Engineer: The target is a cytochrome C biogenesis protein from Eubacteriales, possibly a single domain of it: MTINVKNVKMELYVPEAYVEPIREALVRIGACRVGNYDHVVSYHSIKGTWRPLENSNPFNGAIGEICCGTEVKMEVRCPVELAESAVNTVKKIHPYEEPVINVIPLLEF

The starting antibody Fv is: VH: QVQLQESGPGLVKPSETLSLTCTVSGFSISKSGLSWIRQPPGKGLEWIGYIFKGGVQGFHSPLKSRVTISVDTSKNQFSLKLSSVTAADTAVYYCAKLTVRRYFIMGQAGMYDYWGQGTLVTVSS VL: DIQMTQSPSSLSASVGDRVTITCRASENIERNLAWYQQKQGKAPKLLLYAASRLADGVPSRFSGSGSGTDYTLTISSLQPEDFATYFCQHFDFEEVTFGQGTKLEIK

Predicted starting complex, target first:
């Protein structure tokens, strides 16, 4: 089966203060568009857990303990040909040195 | 070597604008954060506002209407203007480097790892 | 806005004592908390970040703990240079909040 990807879903994890700046930057490069609407973003507060493992260097949490935290998850649609530019755009603005950015190919019917 | 130095007038008249400049070296303003923080004599620390990567700013709500923060990257300078000052604005004013550390997907830790020496500004007629 | 309340406001202790200072947040701050030491006439100095991580060059007698709303700075064996004021601080991108400070004095 051959899969032709036209769009990707981007998942971003950001502080709330960065939702609007990141949305605006992505819109400027042509992301966040659905039909005749732009600035199309969904986002919500999430809780997450993690457990630092033996050779980790945790700055939040302790080795062997389940930690919990909150953040805003943004979900954005982006044309596949813009995906690399969109990732670079987010990295330029994002307050973290190594932000988590998931790029997920979409099947379209 | 990271260094921050505050400069500006030590005396400001009531109702005027307090203006301070922080000159920084040893890091790129565009890749970090900077805050203004003040301490009235004999009292605790009060955050004024920050500017961080991507030009994002935050301000202490009670001061927000009187505060302007700006950056001149060509001069490595970080500036504060506080308008309509009163005696309650008398304080030592610090600039400090704001560092935010990433932790996995969801971690953040915000800290001020480098501070200027502080400059006393007195508001007096 | 998140409020940070330190206890005690001041305390007296002797060299060699174990000292504990607490910081209580008005809501869960998820260990996003730093501790500072400030000697009279000087700028604050970072001691700990992320509730328990020691900053570079800070002696191991300083330690931090806590989660949720309740956090603790401990000095295991007080030294003469540790007499200072201590502040906790929370950061998020909406606000930065300092505790009111705890003055540690020689007994």
């Amino acid at each position: 089966m051959t899969i032709n990807v036209k769009n990707v879903k981007m998942e971003l994890y950001v502080p709330e203060a960065y939702v609007e700046p990141i949305r605006e930057a992505l819109v400027r490069i042509g992301a966040c568009r659905v039909g005749n609407y732009d600035h199309v973003v969904s986002y919500h507060s999430i809780k997450g857990t993690w457990r630092p493992l033996e050779n980790s260097n945790p700055f939040n949490g302790a080795i062997g303990e389940i930690c919990c935290g909150t953040e805003v998850k943004m979900e954005v649609r982006c044309p596949v040909e813009l995906a690399e530019s969109a990732v670079n755009t987010v990295k330029k603005i994002h307050p973290y040195e190594e932000p988590v950015i998931n790029v997920i190919p979409l099947l379209e019917f | 070597q990271v260094q921050l130095q505050e400069s500006g007038p030590g005396l400001v008249k009531p109702s005027e604008t307090l203006s301070l400049t922080c000159t920084v070296s040893g890091f790129s303003i565009s890749k970090s954060g900077l805050s203004w923080i003040r301490q009235p004599p004999g009292k605790g620390l009060e955050w004024i506002g920050y500017i961080f990567k991507g030009g994002v700013q935050g301000f202490h709500s009670p001061l927000k209407s009187r505060v302007t923060i700006s950056v001149d990257t060509s001069k490595n300078q970080f500036s504060l203007k506080l308008s309509s000052v009163t005696a309650a604005d008398t304080a030592v004013y610090y600039c400090a480097k704001l560092t935010v550390r990433r932790y996995f997907i969801m971690g953040q830790a915000g800290m001020y790892d480098y501070w200027g020496q502080g400059t006393l500004v007195t508001v007096s007629s | 806005d998140i409020q940070m309340t330190q206890s005690p406001s001041s305390l007296s202790a002797s060299v060699g004592d174990r000292v504990t200072i607490t910081c209580r947040a008005s809501e869960n701050i998820e260990r996003n908390l730093a501790w500072y030491q400030q000697k009279q006439g000087k700028a604050p100095k970072l001691l700990l970040y992320a509730a328990s991580r020691l900053a570079d060059g800070v002696p191991s007698r300083f330690s931090g703990s806590g989660s949720g709303t309740d956090y603790t700075l401990t000095i295991s064996s007080l030294q003469p240079e540790d007499f200072a004021t201590y502040f906790c601080q929370h950061f998020d991108f909406e606000e930065v909040t300092f505790g009111q400070g705890t003055k540690l004095e020689i007994k």

Where is the site?

Analyst: It spans helix residues such as Y18, strand residues including Y13 and W50, and loops carrying F59 and H94 to E98. Target residues have no prefix, while H: and L: mark the binder's heavy and light chains, each numbered sequentially. Every structure and outcome here is a prediction, not a laboratory measurement. The starting Fv has no reliable placement.

Engineer: What does H:R102S in CDR-H3 do?

Analyst: It is predicted to bind better and becomes the running best. The Fv now adopts a defined pose, with H:S102 against Y96. A small side chain probably fits beside that ring more easily than a long, charged one.

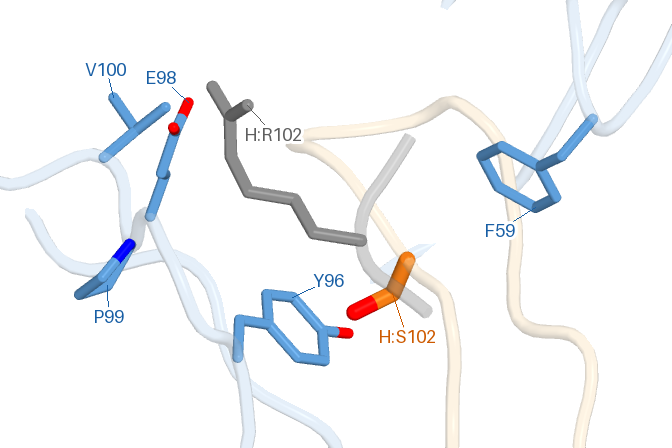
H:R102S near Y96 and E98, with the old side chain gray, the new one orange and target residues blue. Dashes in these pictures mark polar contacts in a single prediction; the text goes by what most predictions agree on, which may be fewer bonds.

Engineer: And H:Y103R, H:F104L, H:I105Q and H:G107R in the same loop?

Analyst: Together they are predicted to be neutral, so none is kept. H:R103 forms a salt bridge with E98 and H:R107 meets W50, but H:L104 loses the phenylalanine's packing against Y13 and V100. Gains and losses may cancel.

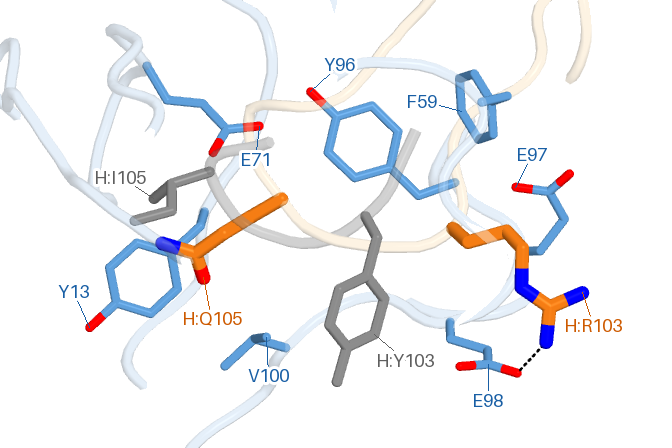
H:I105Q and H:Y103R with Y13, F59 and E98.

Engineer: What about H:Y103F and H:F104L, with L:E30R in CDR-L1 and L:A50F in CDR-L2?

Analyst: Predicted affinity is lower, and the design is dropped. Previously H:F104 lay against Y13 and V100, while the other mutated residues only grazed the target. The variant has no dependable pose, so the cause is unclear.

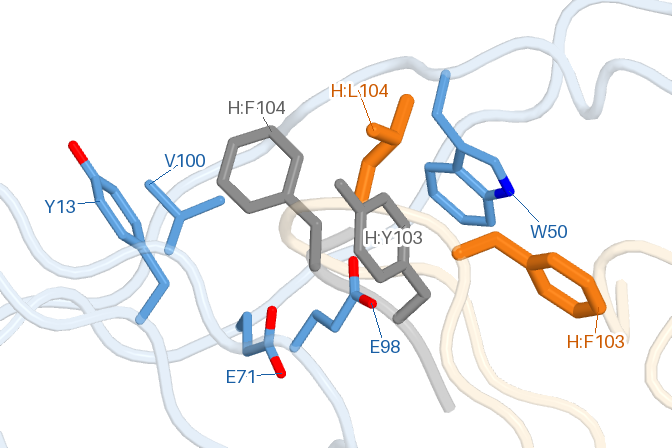
H:F104L and H:Y103F with Y13, E98 and V100.

Engineer: How do H:F104E, H:M106P and L:E30L fare?

Analyst: They are computed to be strongly unfavorable, with no settled pose, and are discarded. H:M106 had touched W50 and F59 and hydrogen-bonded to N60 through its backbone. Proline could distort that arrangement, and glutamate puts charge where the H:F104 ring sat, but neither effect is isolated.

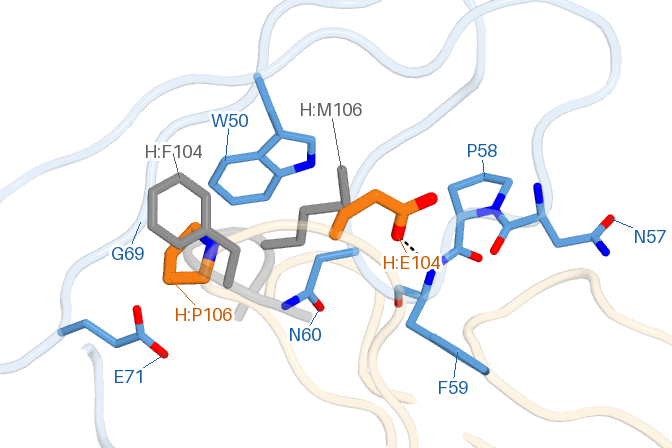
H:M106P and H:F104E with W50, F59 and N60.

Engineer: Take H:S102K, H:F104D and H:Q108E, plus L:F93I in CDR-L3.

Analyst: That design is predicted to bind far worse and is set aside without a reliable placement. It returns a long cation to the spot beside Y96, makes H:104 acidic, and removes the L:F93 ring from P15, Y18 and P95. Any of these could contribute.

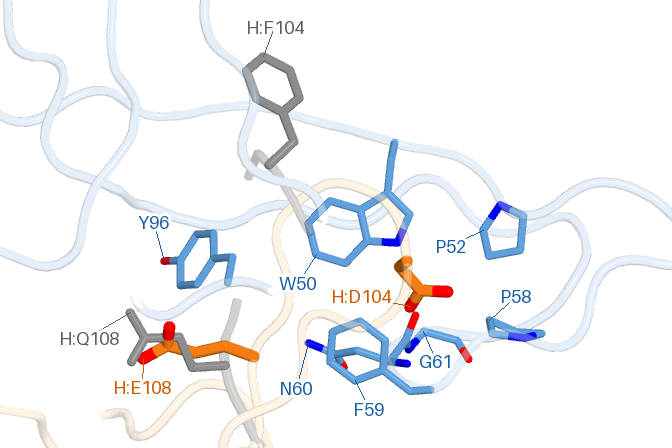
H:F104D and H:Q108E, overlaid on the earlier design's pose, with W50, F59 and Y96.

Engineer: What about H:I105G alone?

Analyst: Predicted affinity is about unchanged, so isoleucine stays. Its contacts with G48 and T49 and its backbone hydrogen bond to E71 give way to glancing touches, while H:Y103 gains contacts with W50, P58 and F59. The loop seems to compensate by rearranging.

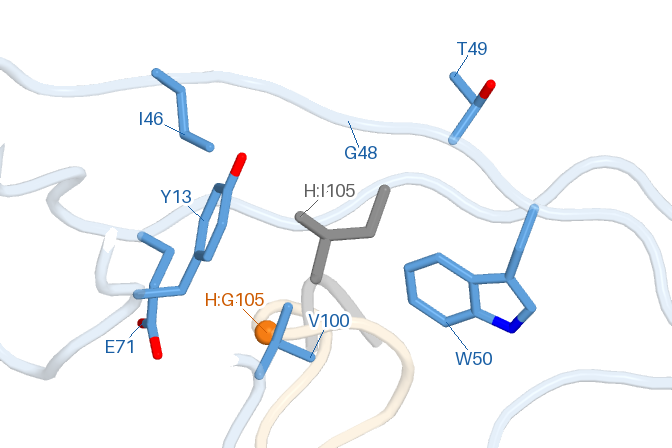
H:I105G with G48, T49 and E71.

Engineer: And H:T99S, H:Y103V and H:M106F in CDR-H3, with L:R53T in CDR-L2?

Analyst: This set is predicted to strengthen binding and becomes the running best. H:F106 lies across I46 to G48, W50 and G69 to E71, a strand surface that plausibly suits a flat ring. H:V103 rests on W50 and F59, the methionine's former partners. L:T53 hydrogen-bonds to the backbone of F59, replacing arginine's bonds to N57 and P58, while H:S99 makes no steady contact. No single mutation can take the credit.

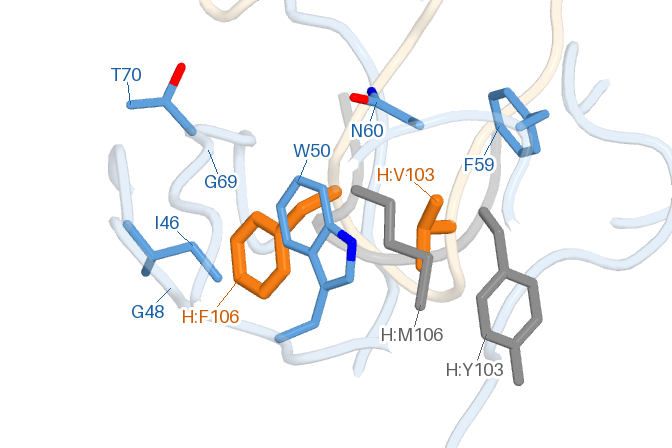
H:M106F and H:Y103V with I46, G48, W50 and F59.

Engineer: What follows from H:F52R and H:G54Q in CDR-H2, with H:S102N and H:I105L?

Analyst: They are predicted to weaken binding greatly and are not kept. No clear pose remains. Arginine may be a poor substitute for a ring against nonpolar P95, and asparagine may crowd Y96 where serine fitted.

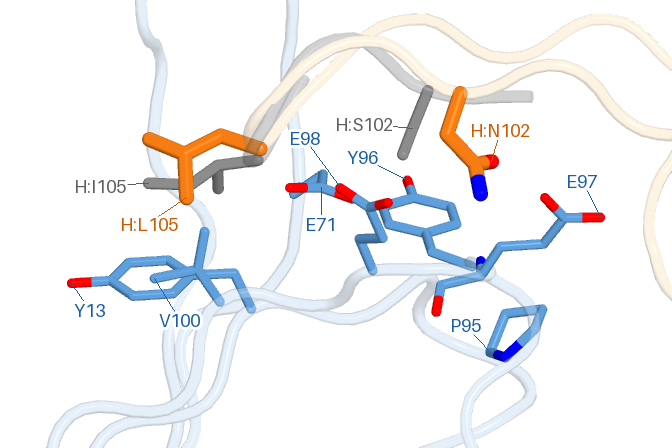
H:I105L and H:S102N with Y13, Y96 and V100.

Engineer: How about H:R101K, H:I105A and H:A109S in CDR-H3, with L:T53K?

Analyst: The predicted effect is neutral, and the running best stands. H:K101 still meets F59, though L:K53 loses the hydrogen bond there. H:A105 touches Y13 and V100, as isoleucine does in the running best, suggesting that bulk is unnecessary.

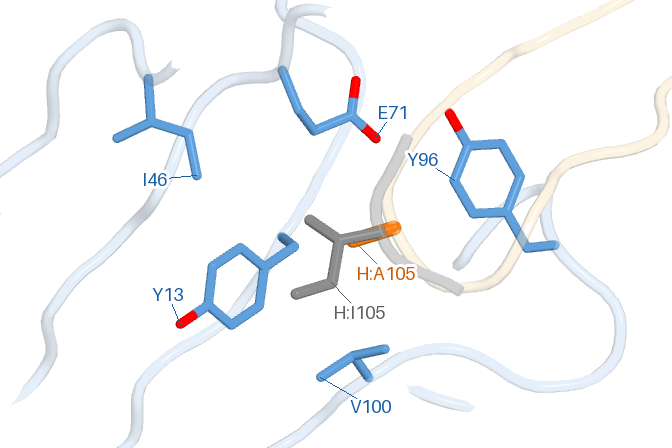
H:I105A with Y13 and V100.

Engineer: And H:R101K, H:Q108P and H:Y112L, all in CDR-H3?

Analyst: Predicted binding is much the same, so they are left behind. Proline sits against Y96, which glutamine only brushed, but that brings no evident net gain. H:101 keeps its F59 contact, and neither residue at H:112 engages the target steadily.

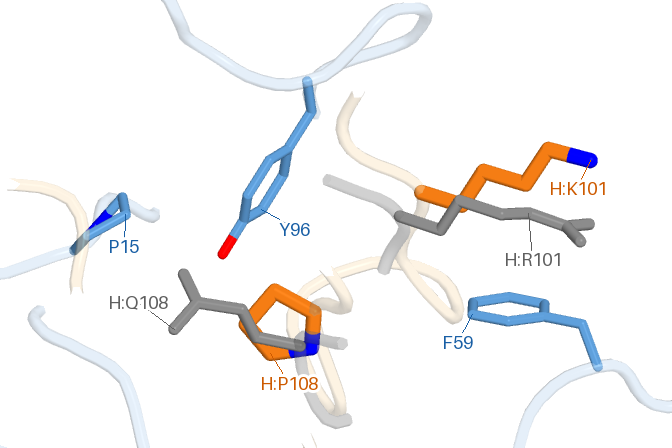
H:Q108P and H:R101K with P15, F59 and Y96.

Engineer: What of H:S32Y in CDR-H1, with H:F52M, H:I105G and H:Q108P?

Analyst: The combination is predicted to be beneficial and is the new running best. H:Y32 reaches E97, which serine did not, H:M52 preserves the P95 contact, and H:P108 meets Y96. H:G105 touches the target only lightly, while H:V100 gains a backbone-to-backbone hydrogen bond with E97. The glycine and proline each appeared in neutral designs, so the gain may come from the other mutations or from their interplay.

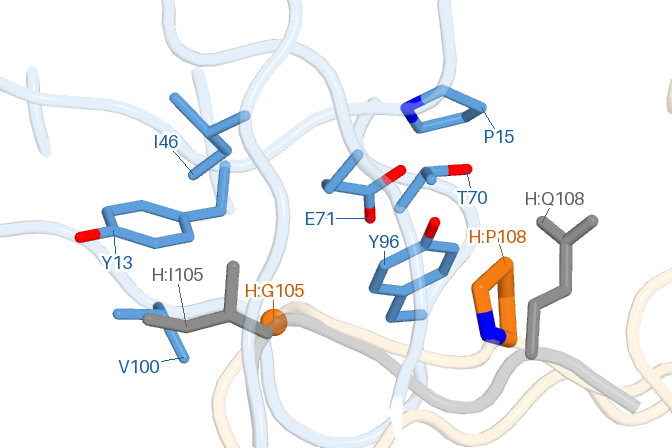
H:I105G and H:Q108P with Y13, Y96 and V100.

Engineer: Consider H:Y50S in CDR-H2, with H:F106Y, H:P108S and L:T53L.

Analyst: That is computed to be unfavorable and is dropped. H:Y106 gains a hydrogen bond to the T49 backbone but leaves I46, K47 and E71, perhaps shifting to accommodate its hydroxyl. L:L53 lacks threonine's bond to F59, and H:M52 comes off P95. H:S108 still meets Y96, and H:50 has no steady contact either way.

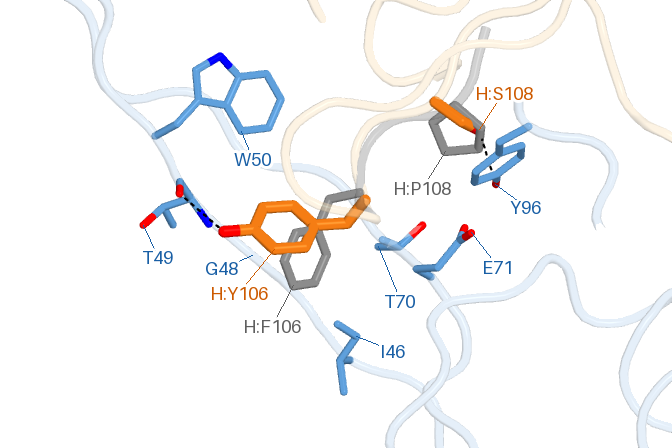
H:F106Y and H:P108S with I46, T49, W50 and Y96.

Engineer: What happens with H:K53W in CDR-H2, H:R101M, H:A109I and L:F93N?

Analyst: Predicted affinity is far lower, with no trustworthy pose, so the running best stays. H:K53 had hydrogen-bonded to the backbones of H94 and Y96, H:R101 had paired with E97, and L:F93 had covered P15, Y18, P95 and Y96. Removing both cations and that ring together probably costs too much.

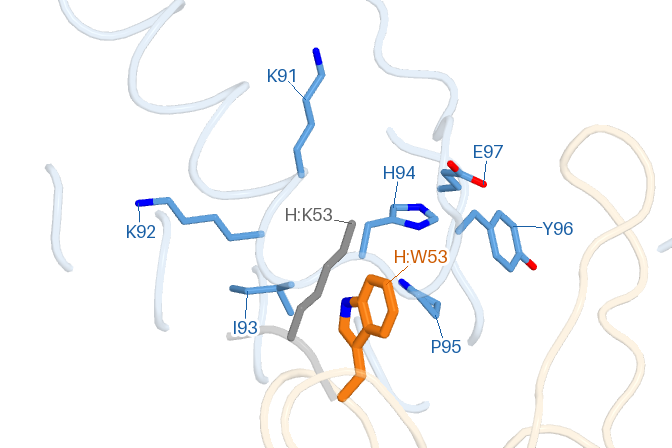
H:K53W with H94, P95 and Y96.

Engineer: And H:G54I and H:V56T in CDR-H2, with the framework mutation L:Y49L?

Analyst: This design is predicted to bind better and becomes the running best. The direct contacts do not explain why: H:I54 has no steady partner, and H:T56 and L:L49 merely retain Y18 and F59, respectively. Elsewhere H:Y50 gains a hydrogen bond to Y18 and H:K53 meets K92, while H:R101 loses its salt bridge. A shift in the overall fit may be responsible.

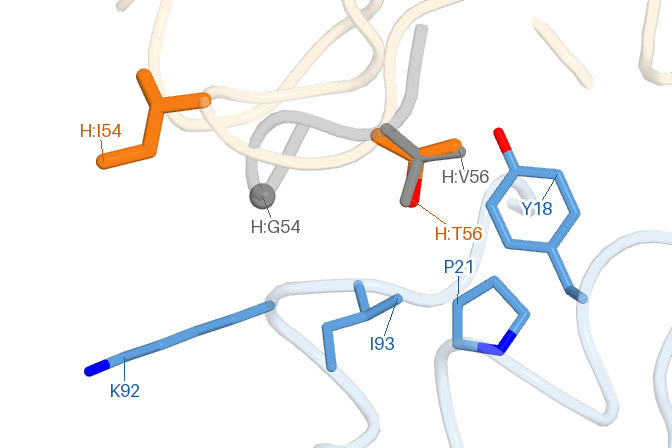
H:V56T and H:G54I with Y18, K92 and I93.

Engineer: How about H:G105R and H:F106W, with L:F93N and L:E94Y in CDR-L3?

Analyst: They are predicted to be strongly deleterious and are rejected, as is any firm placement of the Fv. Arginine and tryptophan may overfill the space by Y13 and E71, asparagine again removes the L:F93 ring, and tyrosine adds bulk beside A17. Their effects cannot be separated.

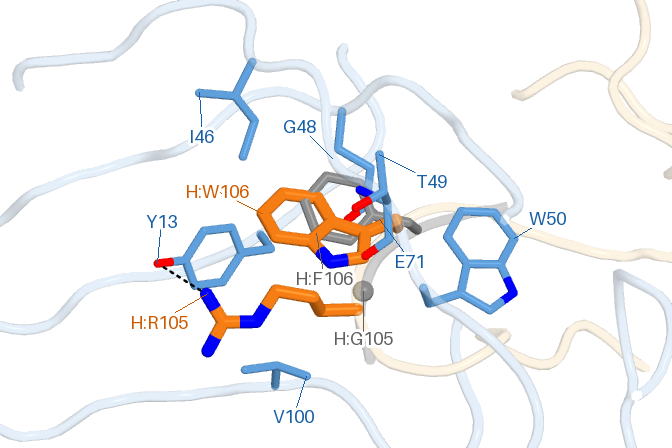
H:F106W and H:G105R with Y13, W50 and E71.

Engineer: Which design is best overall?

Analyst: The one that adds H:G54I, H:V56T and L:Y49L to the previously retained mutations. It is predicted to bind far better than the start, with moderate confidence in its interface. Its sequence is: VH: QVQLQESGPGLVKPSETLSLTCTVSGFSISKYGLSWIRQPPGKGLEWIGYIMKIGTQGFHSPLKSRVTISVDTSKNQFSLKLSSVTAADTAVYYCAKLSVRSVFGFGPAGMYDYWGQGTLVTVSS VL: DIQMTQSPSSLSASVGDRVTITCRASENIERNLAWYQQKQGKAPKLLLLAASTLADGVPSRFSGSGSGTDYTLTISSLQPEDFATYFCQHFDFEEVTFGQGTKLEIK

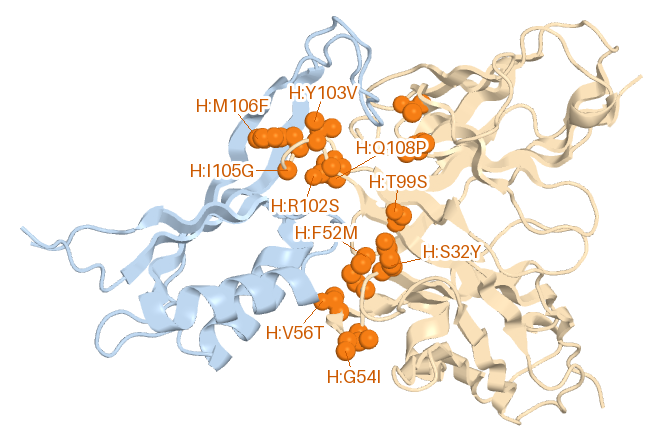
The final complex, with the target pale blue, the binder pale orange and side chains that differ from the start as orange spheres.

Engineer: So what does this target want from a binder?

Analyst: The predictions favor close packing around its aromatic residues, supported by hydrogen bonds to its backbone. CDR-H3 carries much of this, with phenylalanine at H:106 across the strands, compact valine at H:103 against W50 and F59, and serine at H:102 and proline at H:108 beside Y96. Only the serine's predicted benefit is isolated.

Around that core, they favor a ring at L:93 against P15, Y18 and P95, a nonpolar side chain at H:52, tyrosines at H:32 and H:50, and hydrogen-bond donors at H:53 and L:53. H:105 can be as small as glycine.

They argue against larger residues at H:102, acids at H:104, proline, tyrosine or tryptophan at H:106, and losing the L:F93 ring, although most of those warnings rest on designs with several mutations at once.